# Nanobody substitutions against a Mesorhizobium monooxygenase

The target is an antibiotic biosynthesis monooxygenase from an unclassified Mesorhizobium.

Target sequence: MTQSPAKITAILTPHPGKAADLEALLVAMAPHCRAEPGNLRWDVWRNQANPECYILDELYRDRDAVEAHRGTPHYQDYLARIPSLADRSAFVLEAVSVS

Starting nanobody, numbered sequentially along the chain: QVQLVESGGGLVQAGGSLRLSCAASGRTFRIVIMGWYRQAPGKQRELVAAISSGDSTDYGDFVKGRFTISRGNAKNTVYLQMNSLSVEDTAVYYCAAIDSRARSYNSDDEKAYAYWGQGTQVTVSS

Predicted complex (target, then binder):
Amino acid sequence: MTQSPAKITAILTPHPGKAADLEALLVAMAPHCRAEPGNLRWDVWRNQANPECYILDELYRDRDAVEAHRGTPHYQDYLARIPSLADRSAFVLEAVSVS
Amino acid sequence: QVQLVESGGGLVQAGGSLRLSCAASGRTFRIVIMGWYRQAPGKQRELVAAISSGDSTDYGDFVKGRFTISRGNAKNTVYLQMNSLSVEDTAVYYCAAIDSRARSYNSDDEKAYAYWGQGTQVTVSS
């Protein structure tokens, strides 16, 4: 049985004066996320039109890989730090048309 | 080992400008923040400006648009352009950096910075 990839998109708006701090956290975290067995992509993007908007582009092999990610020390640390740094919205997505 | 070397300090009249430079050399884990701190006589060291590896910037409240942090073409160099200087800006200015192993990535957390330069004196005369 082929498992469907799981897509997450997160949007992070840093609090005033926290953009550099937020980015440093995300950049330092990225190698740990990419080392997870079920991670296919974990990329940090910044909105070109609004540099105070960061977007996480996350892709996992399946739902079990997402649950494994949520159990990692680096995810728990990130989740604990984010409230002081940014407003965060995360969306668990299903494919409508993807290649 | 990382070595941070500041330059560009000196004596300037009030209302004048200076540009400080910080060159990083040596081998390290990924640097995620470079910043400038300053310490006036009898005062605590305070954040002036910080720049992330992706060029996002933060400033201390006292800067009020007068100073600009930037990164040079050689990504290992950071500048602090200081305009509209006043006597209250007289201090030793230090370059500092946070690497990817830090326990904190808050640019205003002095303890997060693993690397510090020797400092360069800026003196503003009235």

All structures and outcomes here are computed predictions, not laboratory measurements.

## 1. Ser56Thr + Asp58Ser

Prediction places Ser56Thr + Asp58Ser far below the starting design, which remains the running best. In the binder's CDR2, Ser56 rests against target Ala19 and Ala20 and hydrogen-bonds to Glu23, Arg46 and Tyr54. Binder Asp58 meets target Gly17, near the like-charged Asp21. Removing that charge sounds attractive, but the candidate has no reliable pose to show which substitution is at fault.

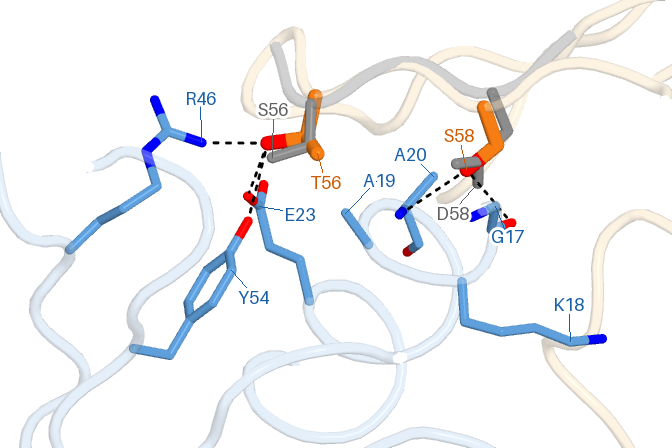
Ser56Thr + Asp58Ser beside target Gly17, Glu23, Arg46 and Tyr54, with old side chains gray, new ones orange and target residues blue. Here and below, any dashes link polar atoms that lie close in one sampled model; a bond that most other predictions lack is treated as absent in the text.

## 2. Ser56Thr + Asn106Asp

All told, Ser56Thr + Asn106Asp is predicted to bind far more weakly than the running best, and its position on the target is uncertain. Asn106, in CDR3, only grazes target Asp21 and Leu85. An aspartate there could repel Asp21, though that effect cannot be separated from the added methyl group at binder position 56.

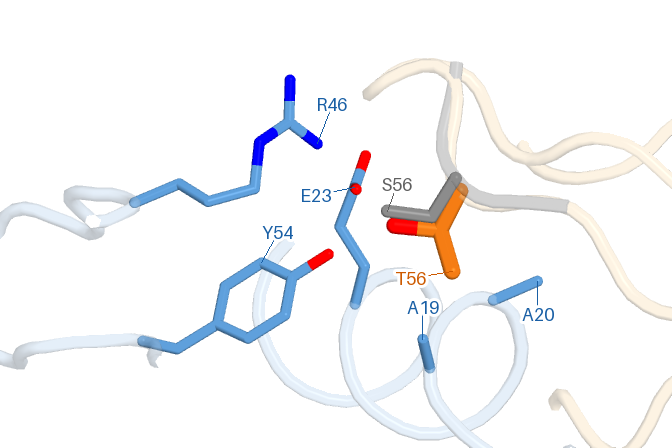
Ser56Thr, overlaid on the earlier pose, near target Ala19, Ala20, Glu23, Arg46 and Tyr54.

## 3. Arg30Ser + Asp55Gly

The Arg30Ser + Asp55Gly candidate gains predicted affinity and becomes the running best. In CDR1, Arg30 lies against target Val27, whereas serine finds no lasting partner, so that contact appears dispensable. In CDR2, Asp55 brushes target Glu23, and glycine brushes Glu23 and Arg46. The gain may come from removing a carboxylate near Glu23 or letting the loop turn more easily, but neither substitution is tested alone.

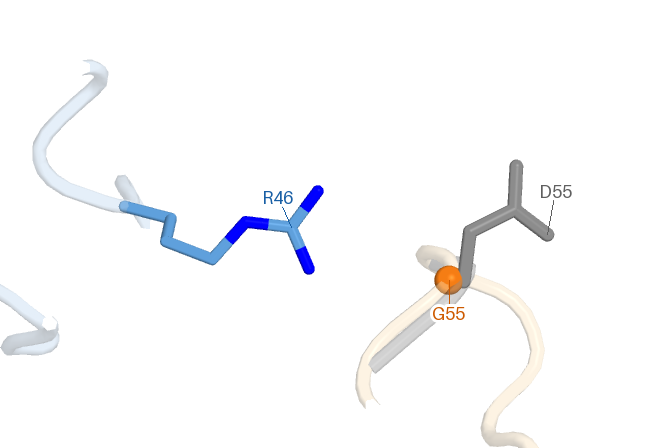
Asp55Gly beside target Arg46.

## 4. Gly55Arg + Asp108Leu

Against this target, Gly55Arg + Asp108Leu is modelled as a far worse binder than the running best, with no dependable placement. Leucine removes a CDR3 negative charge near target Asp21. Arginine at binder position 55 could in principle pair with target Glu23, but it also brings bulk and positive charge toward Arg46, a plausible source of trouble.

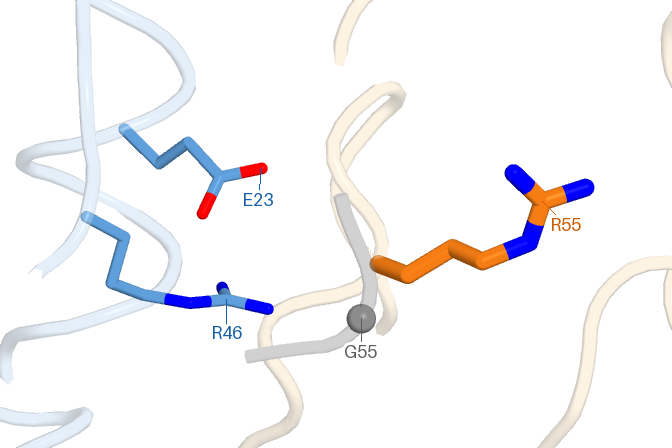
Gly55Arg beside target Glu23 and Arg46.

## 5. Gly54Asn + Tyr105Ile

For Gly54Asn + Tyr105Ile, the computed binding outlook is strongly negative relative to the running best. No convincing complex emerges. Binder Gly54 hydrogen-bonds through its backbone to target Glu23 and Arg46, while Tyr105 in CDR3 covers the target's helical Ala24, Leu25 and Ala28. Asparagine may disturb the close approach of CDR2, and isoleucine may cover the nonpolar patch less well than a ring.

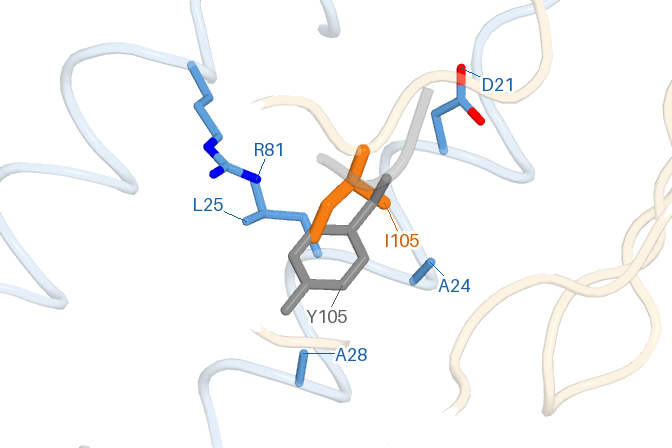
Tyr105Ile beside target Ala24, Leu25 and Ala28.

## 6. Asp58Ser + Ser104Gln + Tyr105Trp + Ser107Glu

Modelling puts Asp58Ser + Ser104Gln + Tyr105Trp + Ser107Glu far below the running best, without a settled pose. Binder Ser107 hydrogen-bonds to target Asp21 through backbone and side chain, so glutamate replaces a hydroxyl donor with a likely repulsive charge. Tryptophan may also be too large for the patch around target Ala24. The changes at binder Asp58, by target Gly17, and Ser104, which skims target Arg81, further blur the cause.

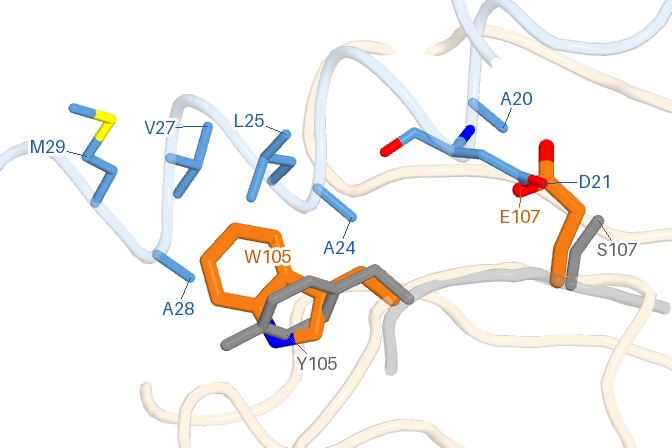
Tyr105Trp + Ser107Glu, overlaid on the earlier pose, near target Asp21, Ala24, Leu25 and Ala28.

## 7. Ser56Arg + Asn106Asp

Overall, Ser56Arg + Asn106Asp is expected to bind much more weakly than the running best. There, the small hydroxyl of binder Ser56 bonds to target Arg46, Glu52 and Tyr54. Arginine probably crowds this site and opposes the charge of Arg46, while Asp106 again puts an acid near target Asp21. The candidate's geometry is too uncertain to confirm either idea.

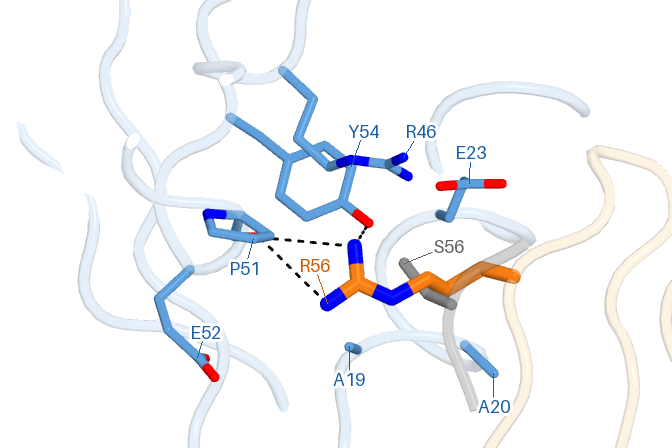
Ser56Arg among target Glu23, Arg46, Glu52 and Tyr54.

## 8. Ser52Tyr + Ser56Pro + Arg103Tyr + Ser107Thr

The Ser52Tyr + Ser56Pro + Arg103Tyr + Ser107Thr candidate loses a great deal of predicted affinity and lacks a credible pose. Binder Ser52 fits against target Ala20 and hydrogen-bonds to Glu23, where tyrosine may not have room. Proline removes the hydroxyl at binder position 56 and constrains the backbone. The CDR3 substitutions may also unsettle the backbone bond from Arg103 to target Arg81 and the bonding of Ser107 to target Asp21.

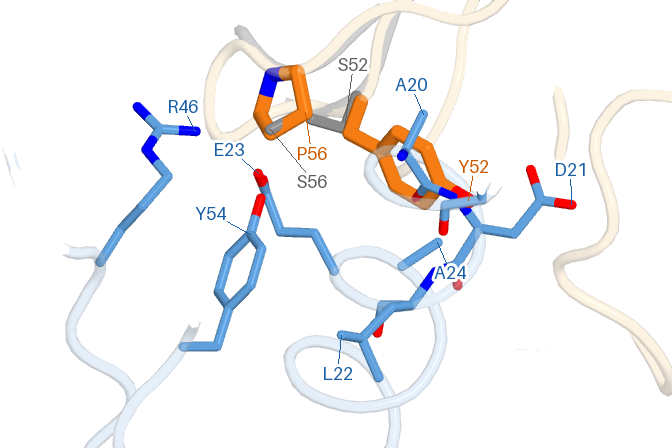
Ser52Tyr + Ser56Pro, overlaid on the earlier pose, near target Ala20, Glu23, Arg46 and Tyr54.

## 9. Asp58Pro + Ser107Ala

Asp58Pro + Ser107Ala is predicted to be a much poorer binder than the running best and cannot be placed reliably. Alanine is small, but lacks the hydroxyl that Ser107 offers target Asp21. Proline removes the like charge of Asp58 near that same residue, yet may distort the binder's backbone beside target Gly17. Either could account for the loss.

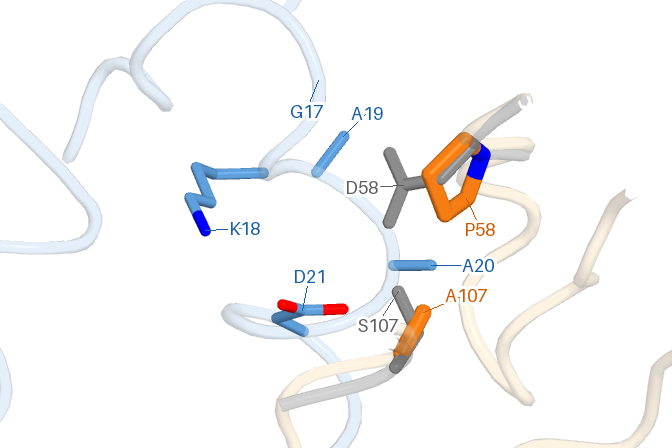
Asp58Pro + Ser107Ala, overlaid on the earlier pose, near target Gly17, Ala20 and Asp21.

## 10. Ser100Ile + Ser104Tyr + Tyr105Phe + Asp108Ala

The predicted outlook for Ser100Ile + Ser104Tyr + Tyr105Phe + Asp108Ala is positive, and all four CDR3 substitutions enter the running best. Where Ser100 reaches target Ala28, isoleucine also reaches Val27. Phe105 keeps the ring on target Ala24, Leu25 and Ala28, and Tyr104, like the serine before it, only skims target Arg81. Ala108 makes no persistent contact but removes a negative charge near target Asp21.

More nonpolar coverage of the helix and less repulsion would explain the gain, though the credit belongs to the group.

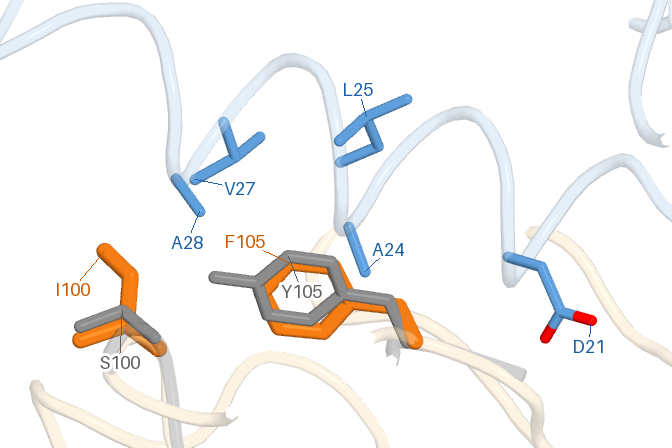
Ser100Ile + Tyr105Phe beside target Ala24, Leu25, Val27 and Ala28.

## 11. Ser53Asn + Gly55Gln + Ser56Phe + Ile100Met

Computation ranks Ser53Asn + Gly55Gln + Ser56Phe + Ile100Met far below the running best and leaves its pose unresolved. Before the change, binder Ser53 hydrogen-bonds to target Glu23, and Ser56 to target Arg46 and Tyr54. Enlarging three CDR2 residues probably overfills this polar site, and phenylalanine has no hydroxyl to offer. Whether methionine could preserve the packing of Ile100 on target Val27 and Ala28 is unknown.

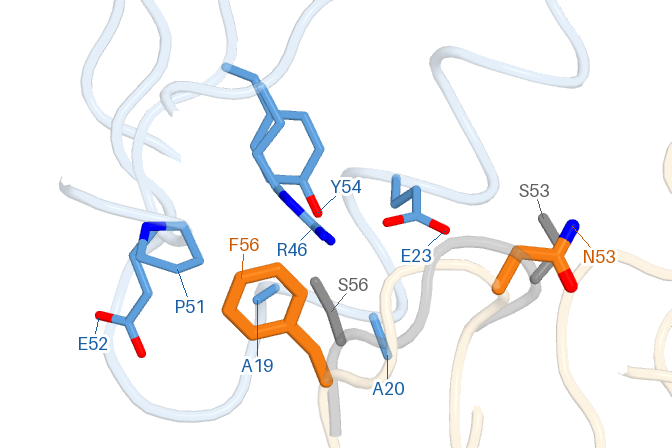
Ser53Asn + Ser56Phe beside target Glu23, Arg46 and Tyr54.

## 12. Ile33Asn + Ser56Arg + Tyr104Phe + Ser107Lys

Taken together, Ile33Asn + Ser56Arg + Tyr104Phe + Ser107Lys greatly weakens predicted binding, leaving no trustworthy interface. Ile33, in CDR1, lies on target Ala20 and Ala24, whose methyl groups should suit asparagine poorly. Arginine again threatens crowding near target Arg46. Lysine complements target Asp21 in charge, but may be too long to replace the short-range bonding of Ser107. Binder Tyr104 has little contact to lose.

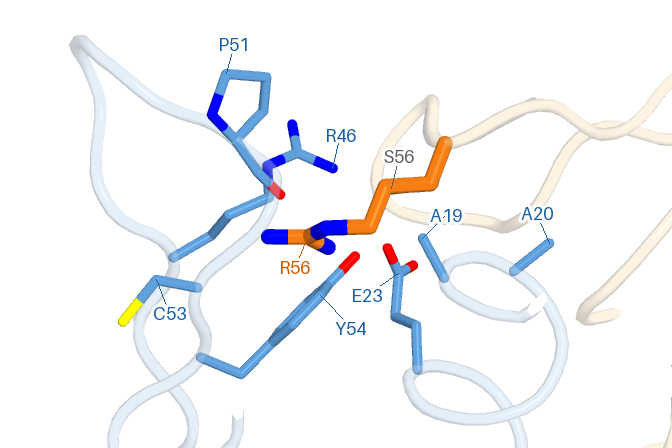
Ser56Arg, overlaid on the earlier pose, near target Glu23, Arg46 and Tyr54.

## 13. Ser52Thr + Ser56Thr

The Ser52Thr + Ser56Thr candidate gains modelled affinity and becomes the running best. Thr52 preserves serine's packing against target Ala20 and Glu23 and its hydrogen bond to Glu23. Thr56 retains target Ala19, Arg46 and Tyr54, and recovers the Ala20 packing and Glu23 bond seen at the start. Elsewhere, binder Ile33 loses target Ala20, and Asp58 loosens from target Gly17.

Threonine plausibly fills a little more space while keeping the hydroxyl. Ser56Thr also appears in the unsuccessful first two candidates, so its partner substitutions or the surrounding sequence evidently matter.

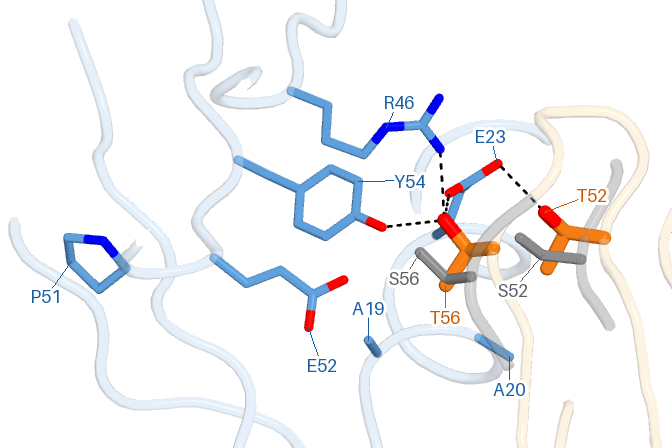
Ser52Thr + Ser56Thr beside target Ala19, Ala20, Glu23, Arg46 and Tyr54.

## 14. Ile33Val + Asp58Gln + Arg103Asp + Asn106Lys

For this target, Ile33Val + Asp58Gln + Arg103Asp + Asn106Lys is a far worse predicted binder than the running best, with no clear docking position. Binder Arg103 bonds to target Arg81 through its backbone, so an aspartate need not gain a salt bridge and might alter the loop. Valine may shorten the reach of binder position 33 to target Ala24. Binder Asp58 and Asn106 make only marginal contact, and the contacts single out no cause.

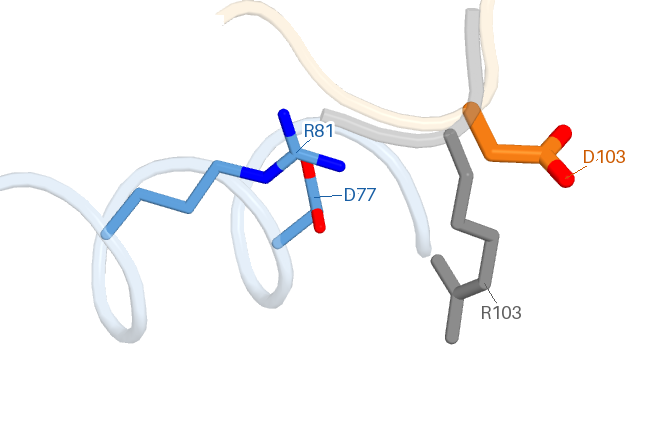
Arg103Asp beside target Asp77 and Arg81.

## 15. Ile33Leu + Thr56Gly + Ile100Thr + Tyr104Val

With Ile33Leu + Thr56Gly + Ile100Thr + Tyr104Val, the expected binding outlook is sharply negative and the pose is in doubt. Glycine removes the side chain that engages target Glu23, Arg46 and Tyr54, a likely cost. Threonine also makes binder position 100 more polar against target Ala28, leucine changes the shape facing target Ala24, and valine replaces a peripheral ring near target Arg81.

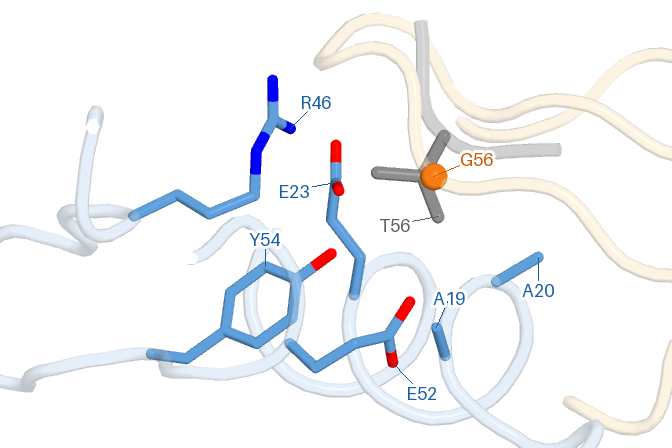
Thr56Gly beside target Ala19, Ala20, Glu23, Arg46 and Tyr54.

## 16. Thr56Gly + Phe105Tyr

Prediction sets Thr56Gly + Phe105Tyr far below the running best, without a well-defined complex. Tyrosine at binder position 105 covers target Ala24, Leu25 and Ala28 in earlier designs, so suspicion falls more on losing the hydroxyl and packing of Thr56. That remains an inference, since the substitutions come together.

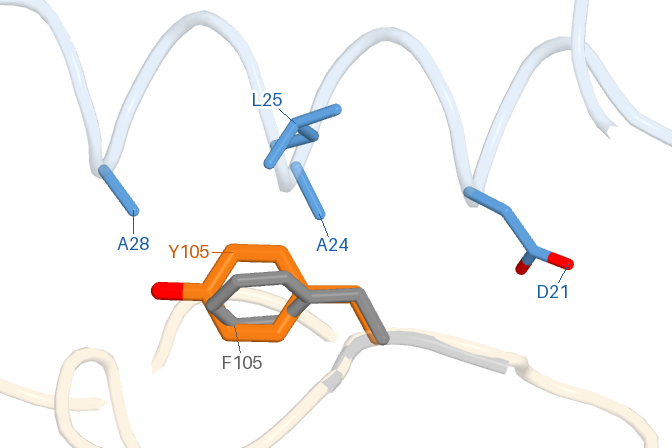
Phe105Tyr, overlaid on the earlier pose, near target Asp21, Ala24, Leu25 and Ala28.

## The final design and what the predictions favor

The best design is candidate 13, which has a confidently modelled interface and is predicted to bind far better than the start. It carries Arg30Ser + Ser52Thr + Asp55Gly + Ser56Thr + Ser100Ile + Ser104Tyr + Tyr105Phe + Asp108Ala.

Final sequence: QVQLVESGGGLVQAGGSLRLSCAASGRTFSIVIMGWYRQAPGKQRELVAAITSGGTTDYGDFVKGRFTISRGNAKNTVYLQMNSLSVEDTAVYYCAAIDIRARYFNSADEKAYAYWGQGTQVTVSS

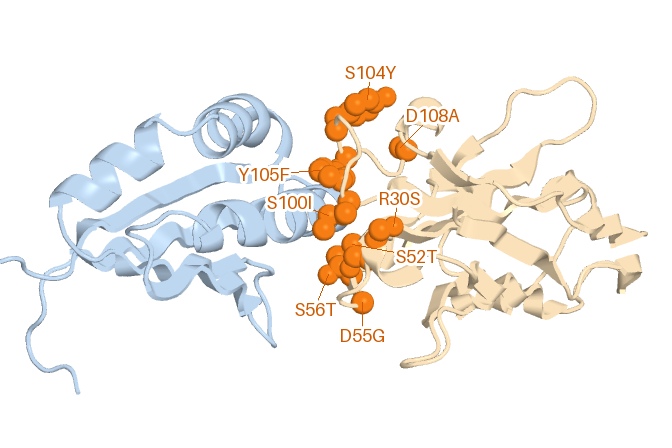
The final complex, with the target pale blue, the binder pale orange and side chains that differ from the start as orange spheres.

In CDR2, the predictions favor small hydroxyl-bearing residues at 52 and 56, best as a pair of threonines, facing target Ala20 and the polar cluster of Glu23, Arg46 and Tyr54. Binder Gly54 supplies backbone hydrogen bonds, with another glycine favored at 55. Along the target helix from Ala24 to Ala28, they favor nonpolar cover from binder Val32, Ile33, Ile100 and Phe105. Binder Ser107 provides the hydroxyl for target Asp21, and the backbone of Arg103 holds target Arg81.

Because every candidate combines substitutions, the cautions are inferences. The predictions argue against bulky residues from binder position 52 to 56, losing the hydroxyl at 56 or 107, polar replacements for the isoleucines facing the helix, and acidic side chains near target Asp21 or Glu23.